The target is an anti-sigma factor antagonist from Actinomycetes: MLRTEKSGTWTAVSEPSQAEPPPPELDIVSRVVSGSTVVTVTGEVDTEAAPALHAALTTALDDTAGTCVLDLTTVDFLDSAGLATLVTADTYAAEHGKSLRIAVDSNSPVIRPIEITGLDIVLRLYHTVDEALEASNRPRLSEH

The starting design is a helical minibinder of 91 residues: PTLKEKNEMLQERVNELAGNPKYAKNFVYILKQEVGKEKSPEERKRKIREKAREYLKEFGGQMSEEEREASKEGFEFFANFRDRVKEIRSQ

Structure prediction before any mutation:
């Protein structure tokens, strides 16, 4: 709500340098790749994002025959609420006979909170989405 | 314990990390340091404790005794968190 643009909310009262619109806080897109569901997240995974991410992951895990890949390679921030969401989804996958694989970039700020907490012992981490997919979809002779 | 019970124990530890303000605050401080690139869990734990001492030296004079104890507890929570995760998984 920009309120009161009828009375000049915009011009005289602000001297923003050049407006740089804030990036979207969270974007979640899913798609099917080679029989696996890939959920791609962009932005920040924090307390506000956690419910939406949880819902997207449980839906993806319900819909997949076996493997869901969570793509965090374009995530800029992951806090303790985000970590809790990842563990919850991993537990959900295991309880339903599914597998969750998580792609994180080698230089991503996402790696540090995971490794500092030791959750890399629990979570299945890969450096790229392709690596995560190949681990679950290694070629069979009849698939070309 | 069963795999389900192990997963519940792990979930409780992670939920405590996410829901306790004193642990979350110390976690953010550790994330800002050069921690996490150590070659061994023992080296990482020593580094966390080093950063905890630096934190208390720098900011402890501004804290009540209760705040200082909570901060110490939070840093020990993180220094041992990885060991606890490993212990839960190996039971």
């Amino acid at each position: 709500m920009l309120r009161t643009e009828k009375s000049g909310t915009w011009t005289a009262v602000s001297e923003p340098s050049q407006a740089e619109p804030p990036p979207p806080e969270l974007d979640i897109v899913s798609r099917v790749v080679s029989g696996s569901t890939v959920v791609t997240v962009t932005g920040e995974v924090d307390t506000e994002a956690a419910p939406a991410l949880h819902a997207a992951l449980t839906t993806a895990l319900d819909d997949t025959a076996g493997t869901c890949v969570l793509d965090l390679t374009t995530v800029d921030f992951l806090d303790s609420a985000g970590l809790a969401t990842l563990v919850t989804a991993d537990t959900y996958a295991a309880e339903h006979g599914k597998s969750l694989r998580i792609a994180v970039d080698s230089n991503s700020p996402v790696i540090r909170p995971i490794e500092i907490t030791g959750l890399d012992i629990v979570l299945r981490l890969y450096h790229t989405v392709d690596e995560a997919l190949e681990a679950s979809n290694r070629p069979r002779l009849s698939e070309h | 314990p069963t795999l389900k019970e192990k997963n519940e124990m792990l979930q409780e530890r992670v939920n405590e990390l996410a829901g306790n303000p004193k642990y979350a605050k110390n976690f953010v401080y550790i994330l800002k340091q050069e921690v996490g690139k150590e070659k061994s869990p023992e080296e990482r734990k020593r580094k966390i404790r080093e950063k905890a001492r630096e934190y208390l030296k720098e900011f402890g004079g501004q804290m009540s005794e209760e705040e200082r104890e909570a901060s110490k507890e939070g840093f020990e929570f993180f220094a041992n968190f990885r060991d606890r995760v490993k212990e839960i998984r190996s039971q």

The site is built mainly from two stretches of the target. One runs from Ser80 to Thr91 and presents mostly small or aliphatic side chains. The other, from Arg112 to Val122, mixes hydrophobic residues such as Ile116, Leu119 and Ile121 with the charges of Arg112, Glu115 and Asp120. All the structures and binding effects we will discuss come from computation, and none has been measured. Each variant is compared with its parent, the best design up to that point.

We begin in the binder's first helix with V14Y, which is predicted to impair binding. In the parent, Val14 sits against the target's Ala84, Val87 and Leu119. With tyrosine there, the binder cannot be placed reliably on the target, probably because the ring is too large for this hydrophobic patch. We keep valine.

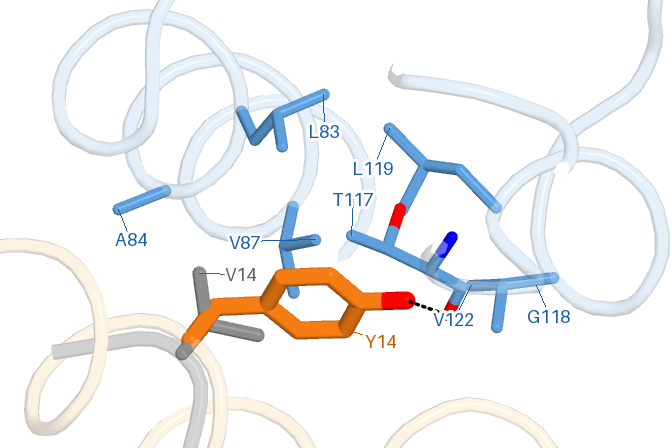
V14Y, with the old side chain in gray, the new in orange, and target residues including Ala84, Val87 and Leu119 in blue. Throughout, dashed lines are the polar contacts of just the one model drawn; a bond that most other predictions lack is treated as absent in the text.

In the second helix, I30L is predicted to be deleterious. The binder's Ile30 rests on target Ile116, and its backbone hydrogen-bonds to target Arg112. Leucine holds neither contact, and binder Gln33 also loses its backbone bond to Arg112, although binder Phe27 picks up Ile116. The two side chains are isomers, so shape is a likelier cause than size. The parent stands.

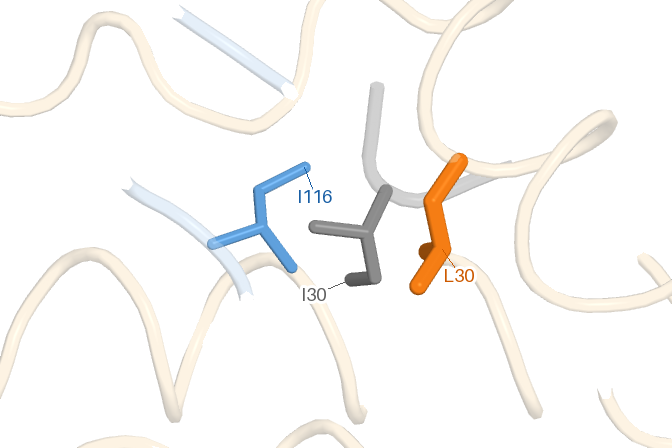
I30L beside the target's Ile116.

With N7H, back in the first helix, predicted binding is essentially unchanged. Histidine leans on the target's Thr91 just as asparagine does, and binder Leu10 adds a contact with target Leu119. Either polar side chain seems able to do this job, and we retain Asn7.

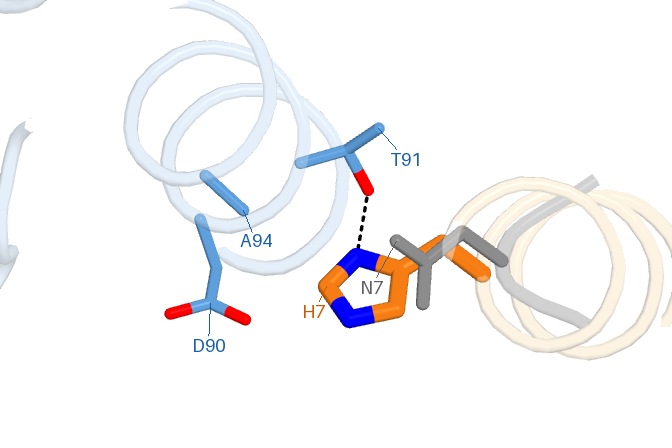
N7H with target residues Asp90, Thr91 and Ala94.

R89F, in the fourth helix, is predicted to strengthen binding. The arginine hydrogen-bonds to the backbone of target Ile121 and touches Val122. Phenylalanine gives up that bond, stays on Val122 and reaches the target's Ser142, while binder Asn7 leaves target Thr91. An aromatic ring plausibly covers the nonpolar valine better than a flexible, charged side chain does. This variant becomes the parent.

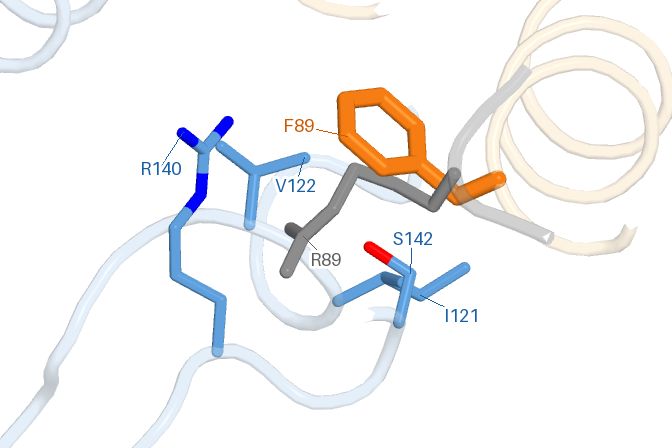
R89F among the target's Ile121, Val122, Arg140 and Ser142.

Near the binder's amino terminus, L3H is predicted to be neutral. The leucine only grazes the target's Arg140 and Glu143, and histidine finds no lasting partner. There is apparently little to lose here, and the substitution is not carried forward.

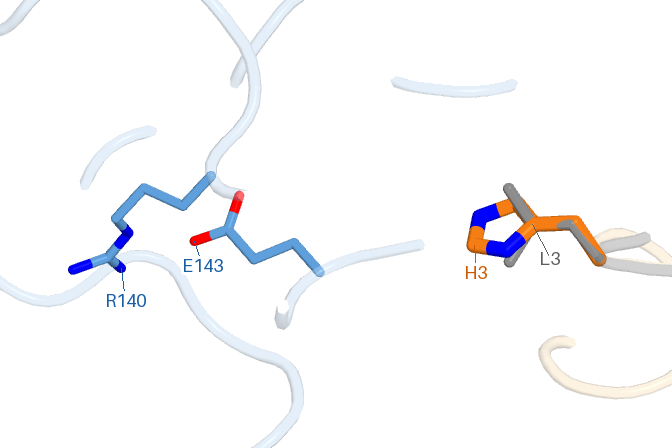
L3H near target Arg140 and Glu143.

Now take I30L on the parent that carries Phe89. Predicted affinity decreases. In this background, either residue merely brushes target Arg112. The binder gains contacts from Phe27 to target Ile116 and from Leu31 and Lys37 to Arg112, but its Ala18 leaves target Ser80 and its Arg82 leaves target Thr117. Those losses may outweigh the gains, and the parent is retained.

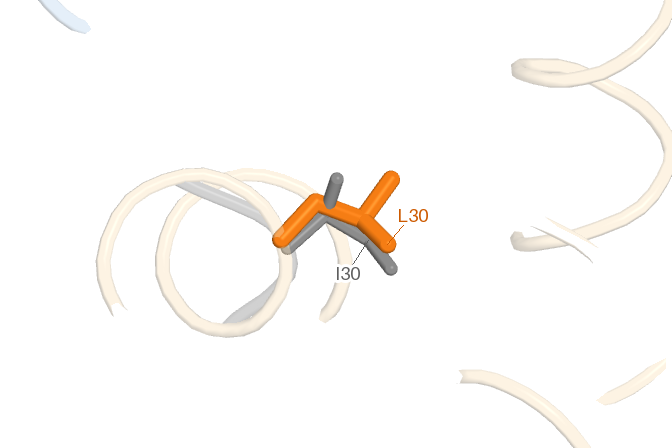
I30L, with no target residue near enough to be shown.

The triple substitution I30L/A52G/K72R, spread over the second, third and fourth helices, is predicted to be beneficial. None of the new residues keeps a steady hold on the target. Elsewhere, binder Phe27 gains target Ile116, binder Lys37 meets target Arg112, and binder Arg44 forms a salt bridge with target Glu115. Since I30L alone is predicted to impair binding, one or both of its companions presumably matter, but we cannot separate their roles. All three pass into the new parent.

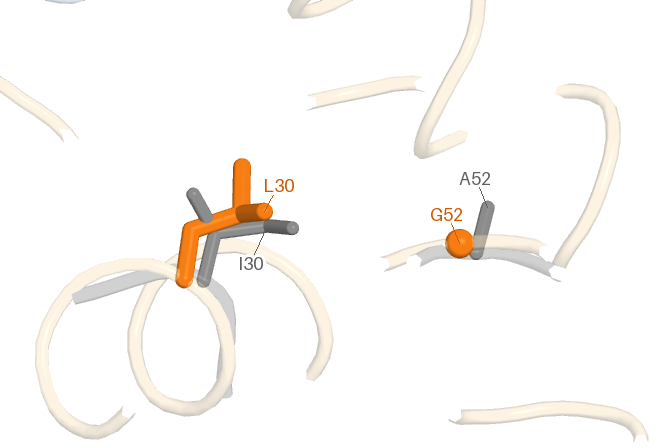
I30L and A52G, with no target residue within drawing range.

E34Y, in the loop after the second helix, is predicted to weaken binding greatly. The glutamate makes only glancing contact with target Arg112, whereas tyrosine lies against both Arg112 and Ile116. Around it, however, the binder loses its Leu31 backbone bond and Lys37 contact to Arg112, and its Arg44 salt bridge to target Glu115. The ring seems to gain its contacts at the expense of a polar network, so Glu34 stays.

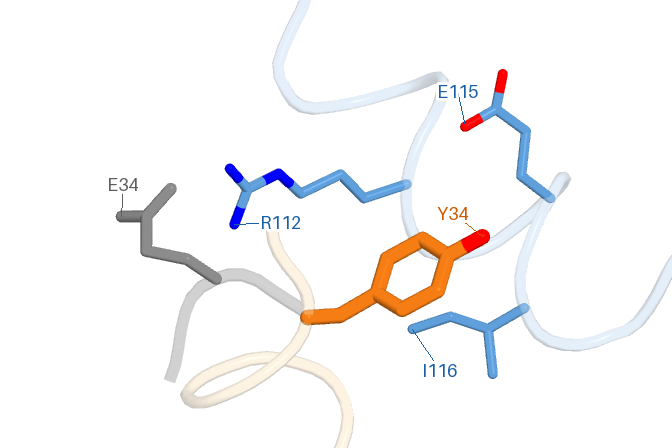
E34Y with the target's Arg112, Glu115 and Ile116.

With A18Y, in the first helix, predicted binding is sharply reduced. Both side chains touch target Ser80, but across the interface the binder's Arg44 and Arg82 lose their salt bridges to target Glu115, and Arg82 loses its bond to that residue's backbone. One reading is that extra bulk at Ser80 disturbs the fit some distance away. We keep alanine.

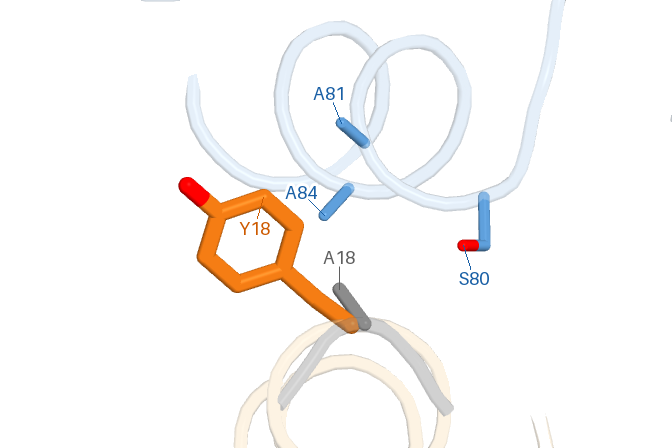
A18Y next to target Ser80, Ala81 and Ala84.

R13E reverses a charge on the same helix and leaves predicted binding about the same. Neither residue engages the target. Binder Asn7 gains contacts with target Thr91 and Glu95, while binder Phe27 and Leu31 lose some of theirs, and these changes may roughly cancel. The parent keeps Arg13.

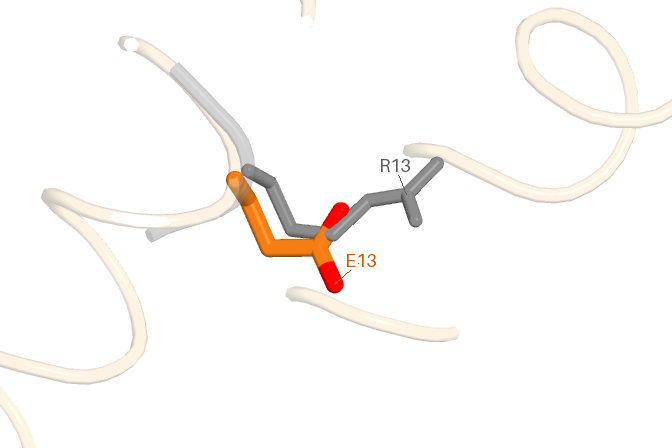
R13E, with no target residue close enough to appear.

In the binder's loop, E34D is predicted to be strongly deleterious. Aspartate keeps the charge and, like glutamate, just skims target Arg112. Binder Leu30 gains contacts, but binder Lys37 leaves Arg112, and target Glu115 loses both its salt bridge to binder Arg44 and its backbone bond to binder Arg82. The overlap with E34Y suggests that this network needs glutamate's length as well as its charge, and we leave it in place.

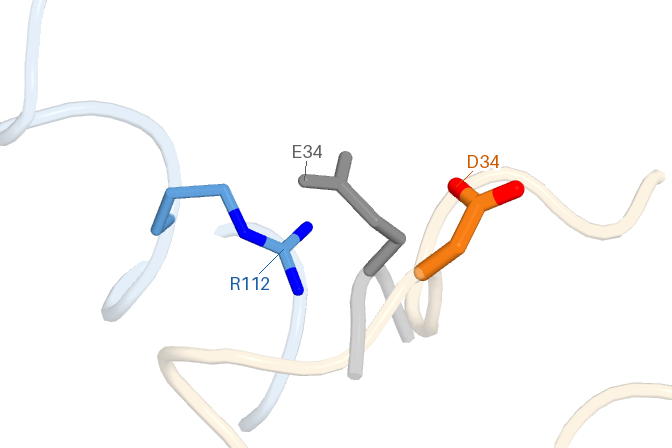
E34D near target Arg112, with the old binder laid onto the new pose.

For F27K/K37Y/K86I, predicted affinity decreases steeply. The parent's Phe27 spans the target's Asp79, Ser80, Leu83, Pro113, Ile116 and Thr117, its Lys37 touches target Arg112, and its Lys86 lies on target Ile121. The variant has no dependable binding pose. Putting a charge in the largely nonpolar seat of Phe27 is the obvious suspect, but the other substitutions may contribute. None is kept.

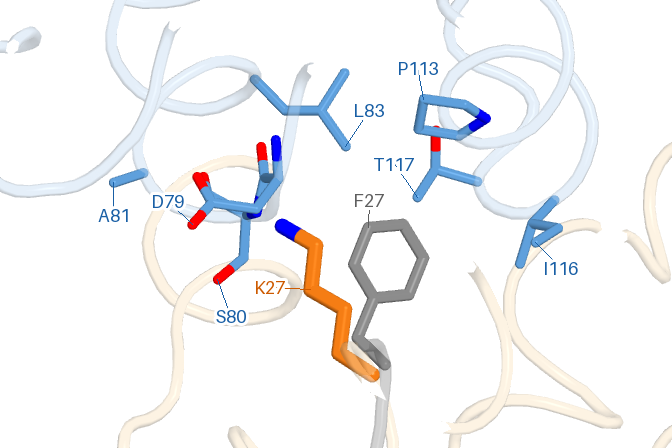
F27K, with the variant laid onto the parent's pose, among target residues including Leu83, Pro113, Ile116 and Thr117.

F78I, in the fourth helix, is predicted to improve binding. Both residues make only marginal contact with target Ile116. Binder Arg44, however, now settles against the target's Glu115 and Ile116, while binder Arg82 gives up its salt bridge to Glu115. The effect looks indirect, with the smaller side chain perhaps letting neighbouring residues fit more closely. Ile78 joins the parent.

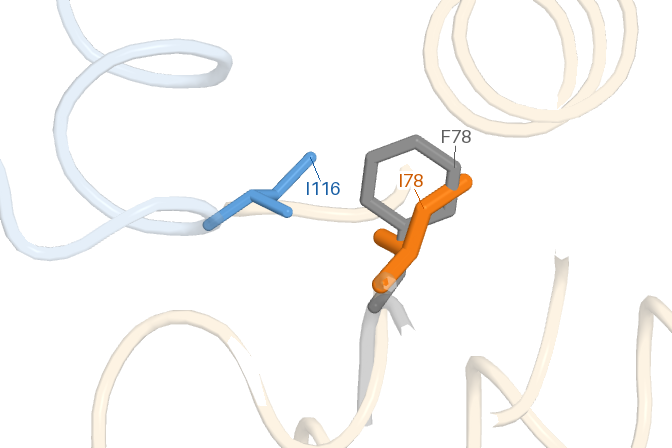
F78I alongside target Ile116.

At the binder's Ala18, the substitution A18L is predicted to impair binding severely. Alanine sits directly on target Ser80, and with leucine no convincing arrangement of the complex emerges. Taken with A18Y, this suggests little room for a bulky side chain, whether aromatic or aliphatic. Alanine remains.

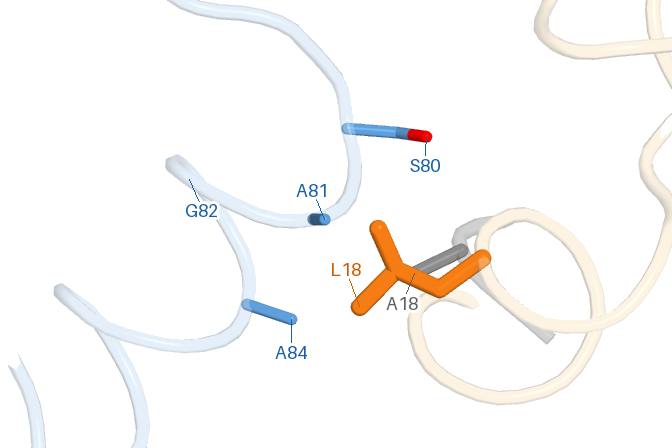
A18L, with the variant superimposed on the parent's pose, beside target Ser80, Ala81, Gly82 and Ala84.

V85L adds one carbon in the fourth helix, and predicted binding is much reduced. Valine contacts target Ile121, whereas leucine reaches target Leu119 instead. Binder Leu10 loses its own contact with Leu119, and the binder's Lys37 contact and Arg44 salt bridge also disappear. The longer side chain may intrude on space that Leu10 uses. We stay with valine.

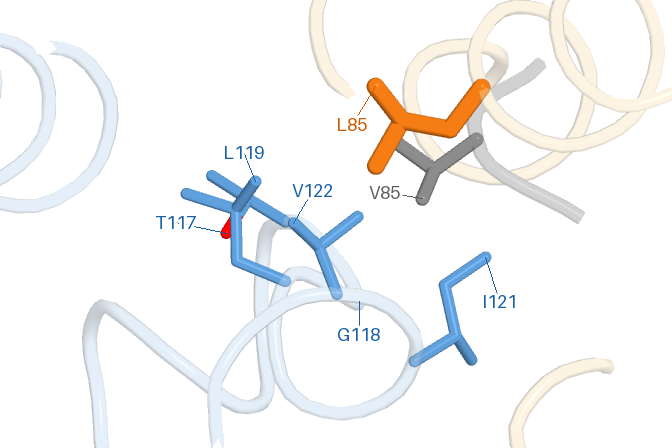
V85L with target residues including Leu119, Ile121 and Val122.

In the second helix, L30P is predicted to be highly deleterious. The parent's Leu30 hardly reaches target Arg112, yet with proline the binder's placement becomes uncertain. Proline lacks the amide hydrogen that a helix needs, so it probably distorts the segment carrying binder Phe27 and Leu31. Leucine is retained.

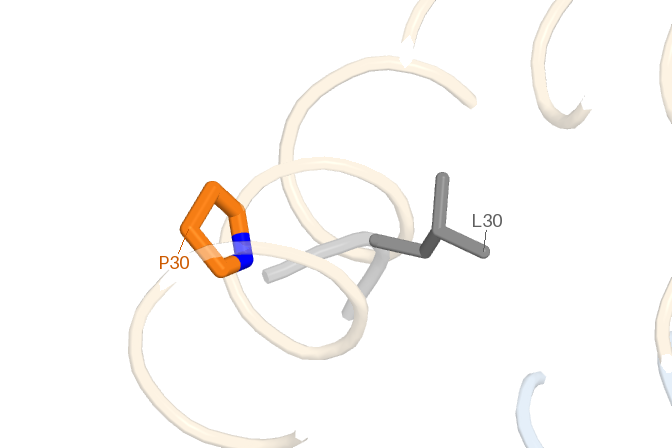
L30P, with the variant laid onto the parent's pose and no target residue near enough to draw.

V14A, in the first helix, is predicted to weaken binding substantially. Valine touches the target's Ala84 and Val87, but alanine reaches only Ala84. The binder shifts, its Leu10 comes off target Leu119 and Val122, and its Arg82 loses the bond to the backbone of target Glu115. Alanine appears too small where tyrosine appears too large, so Val14 stays.

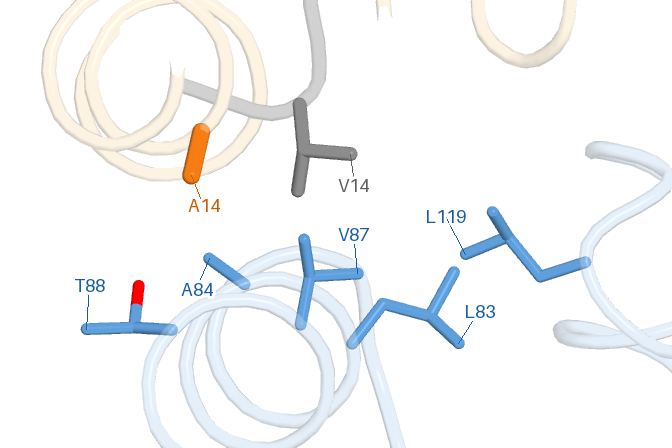
V14A facing target Leu83, Ala84, Val87, Thr88 and Leu119.

The best design overall carries I30L/A52G/K72R/F78I/R89F. Its interface is modelled with confidence, and its predicted binding is greatly improved over the start.

Here is its sequence: PTLKEKNEMLQERVNELAGNPKYAKNFVYLLKQEVGKEKSPEERKRKIREKGREYLKEFGGQMSEEEREASREGFEFIANFRDRVKEIFSQ

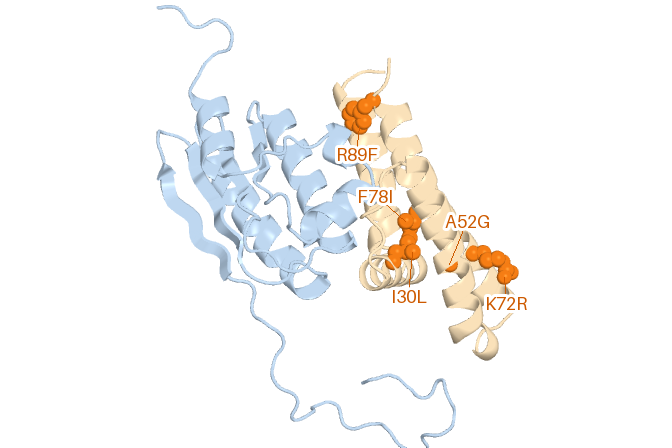
The final complex, with the target in pale blue, the binder in pale orange, and side chains that differ from the start as orange spheres.

So what does this target want from a binder? The predictions favor closely fitted nonpolar side chains along the binder's first helix: Leu10 against target Val87, Leu119 and Val122, a medium-sized Val14 against target Ala84 and Val87, and a small Ala18 over target Ser80. The binder's aromatic Phe27 bridges the two stretches of the site. On its fourth helix, the predictions favor valine at 85 against target Ile121, phenylalanine at 89 against target Val122, and isoleucine over phenylalanine at 78.

They also favor an intact polar network. The backbones of binder Leu31 and Val35 hold target Arg112, binder Arg44 pairs with target Glu115, and binder Arg82 pairs with target Asp120, with the binder's Glu34 apparently lending indirect support. In the binder, the changes to avoid are bulk at 18, a much larger or smaller residue at 14, leucine at 85, proline at 30, tyrosine or aspartate at 34, and probably a charge at 27.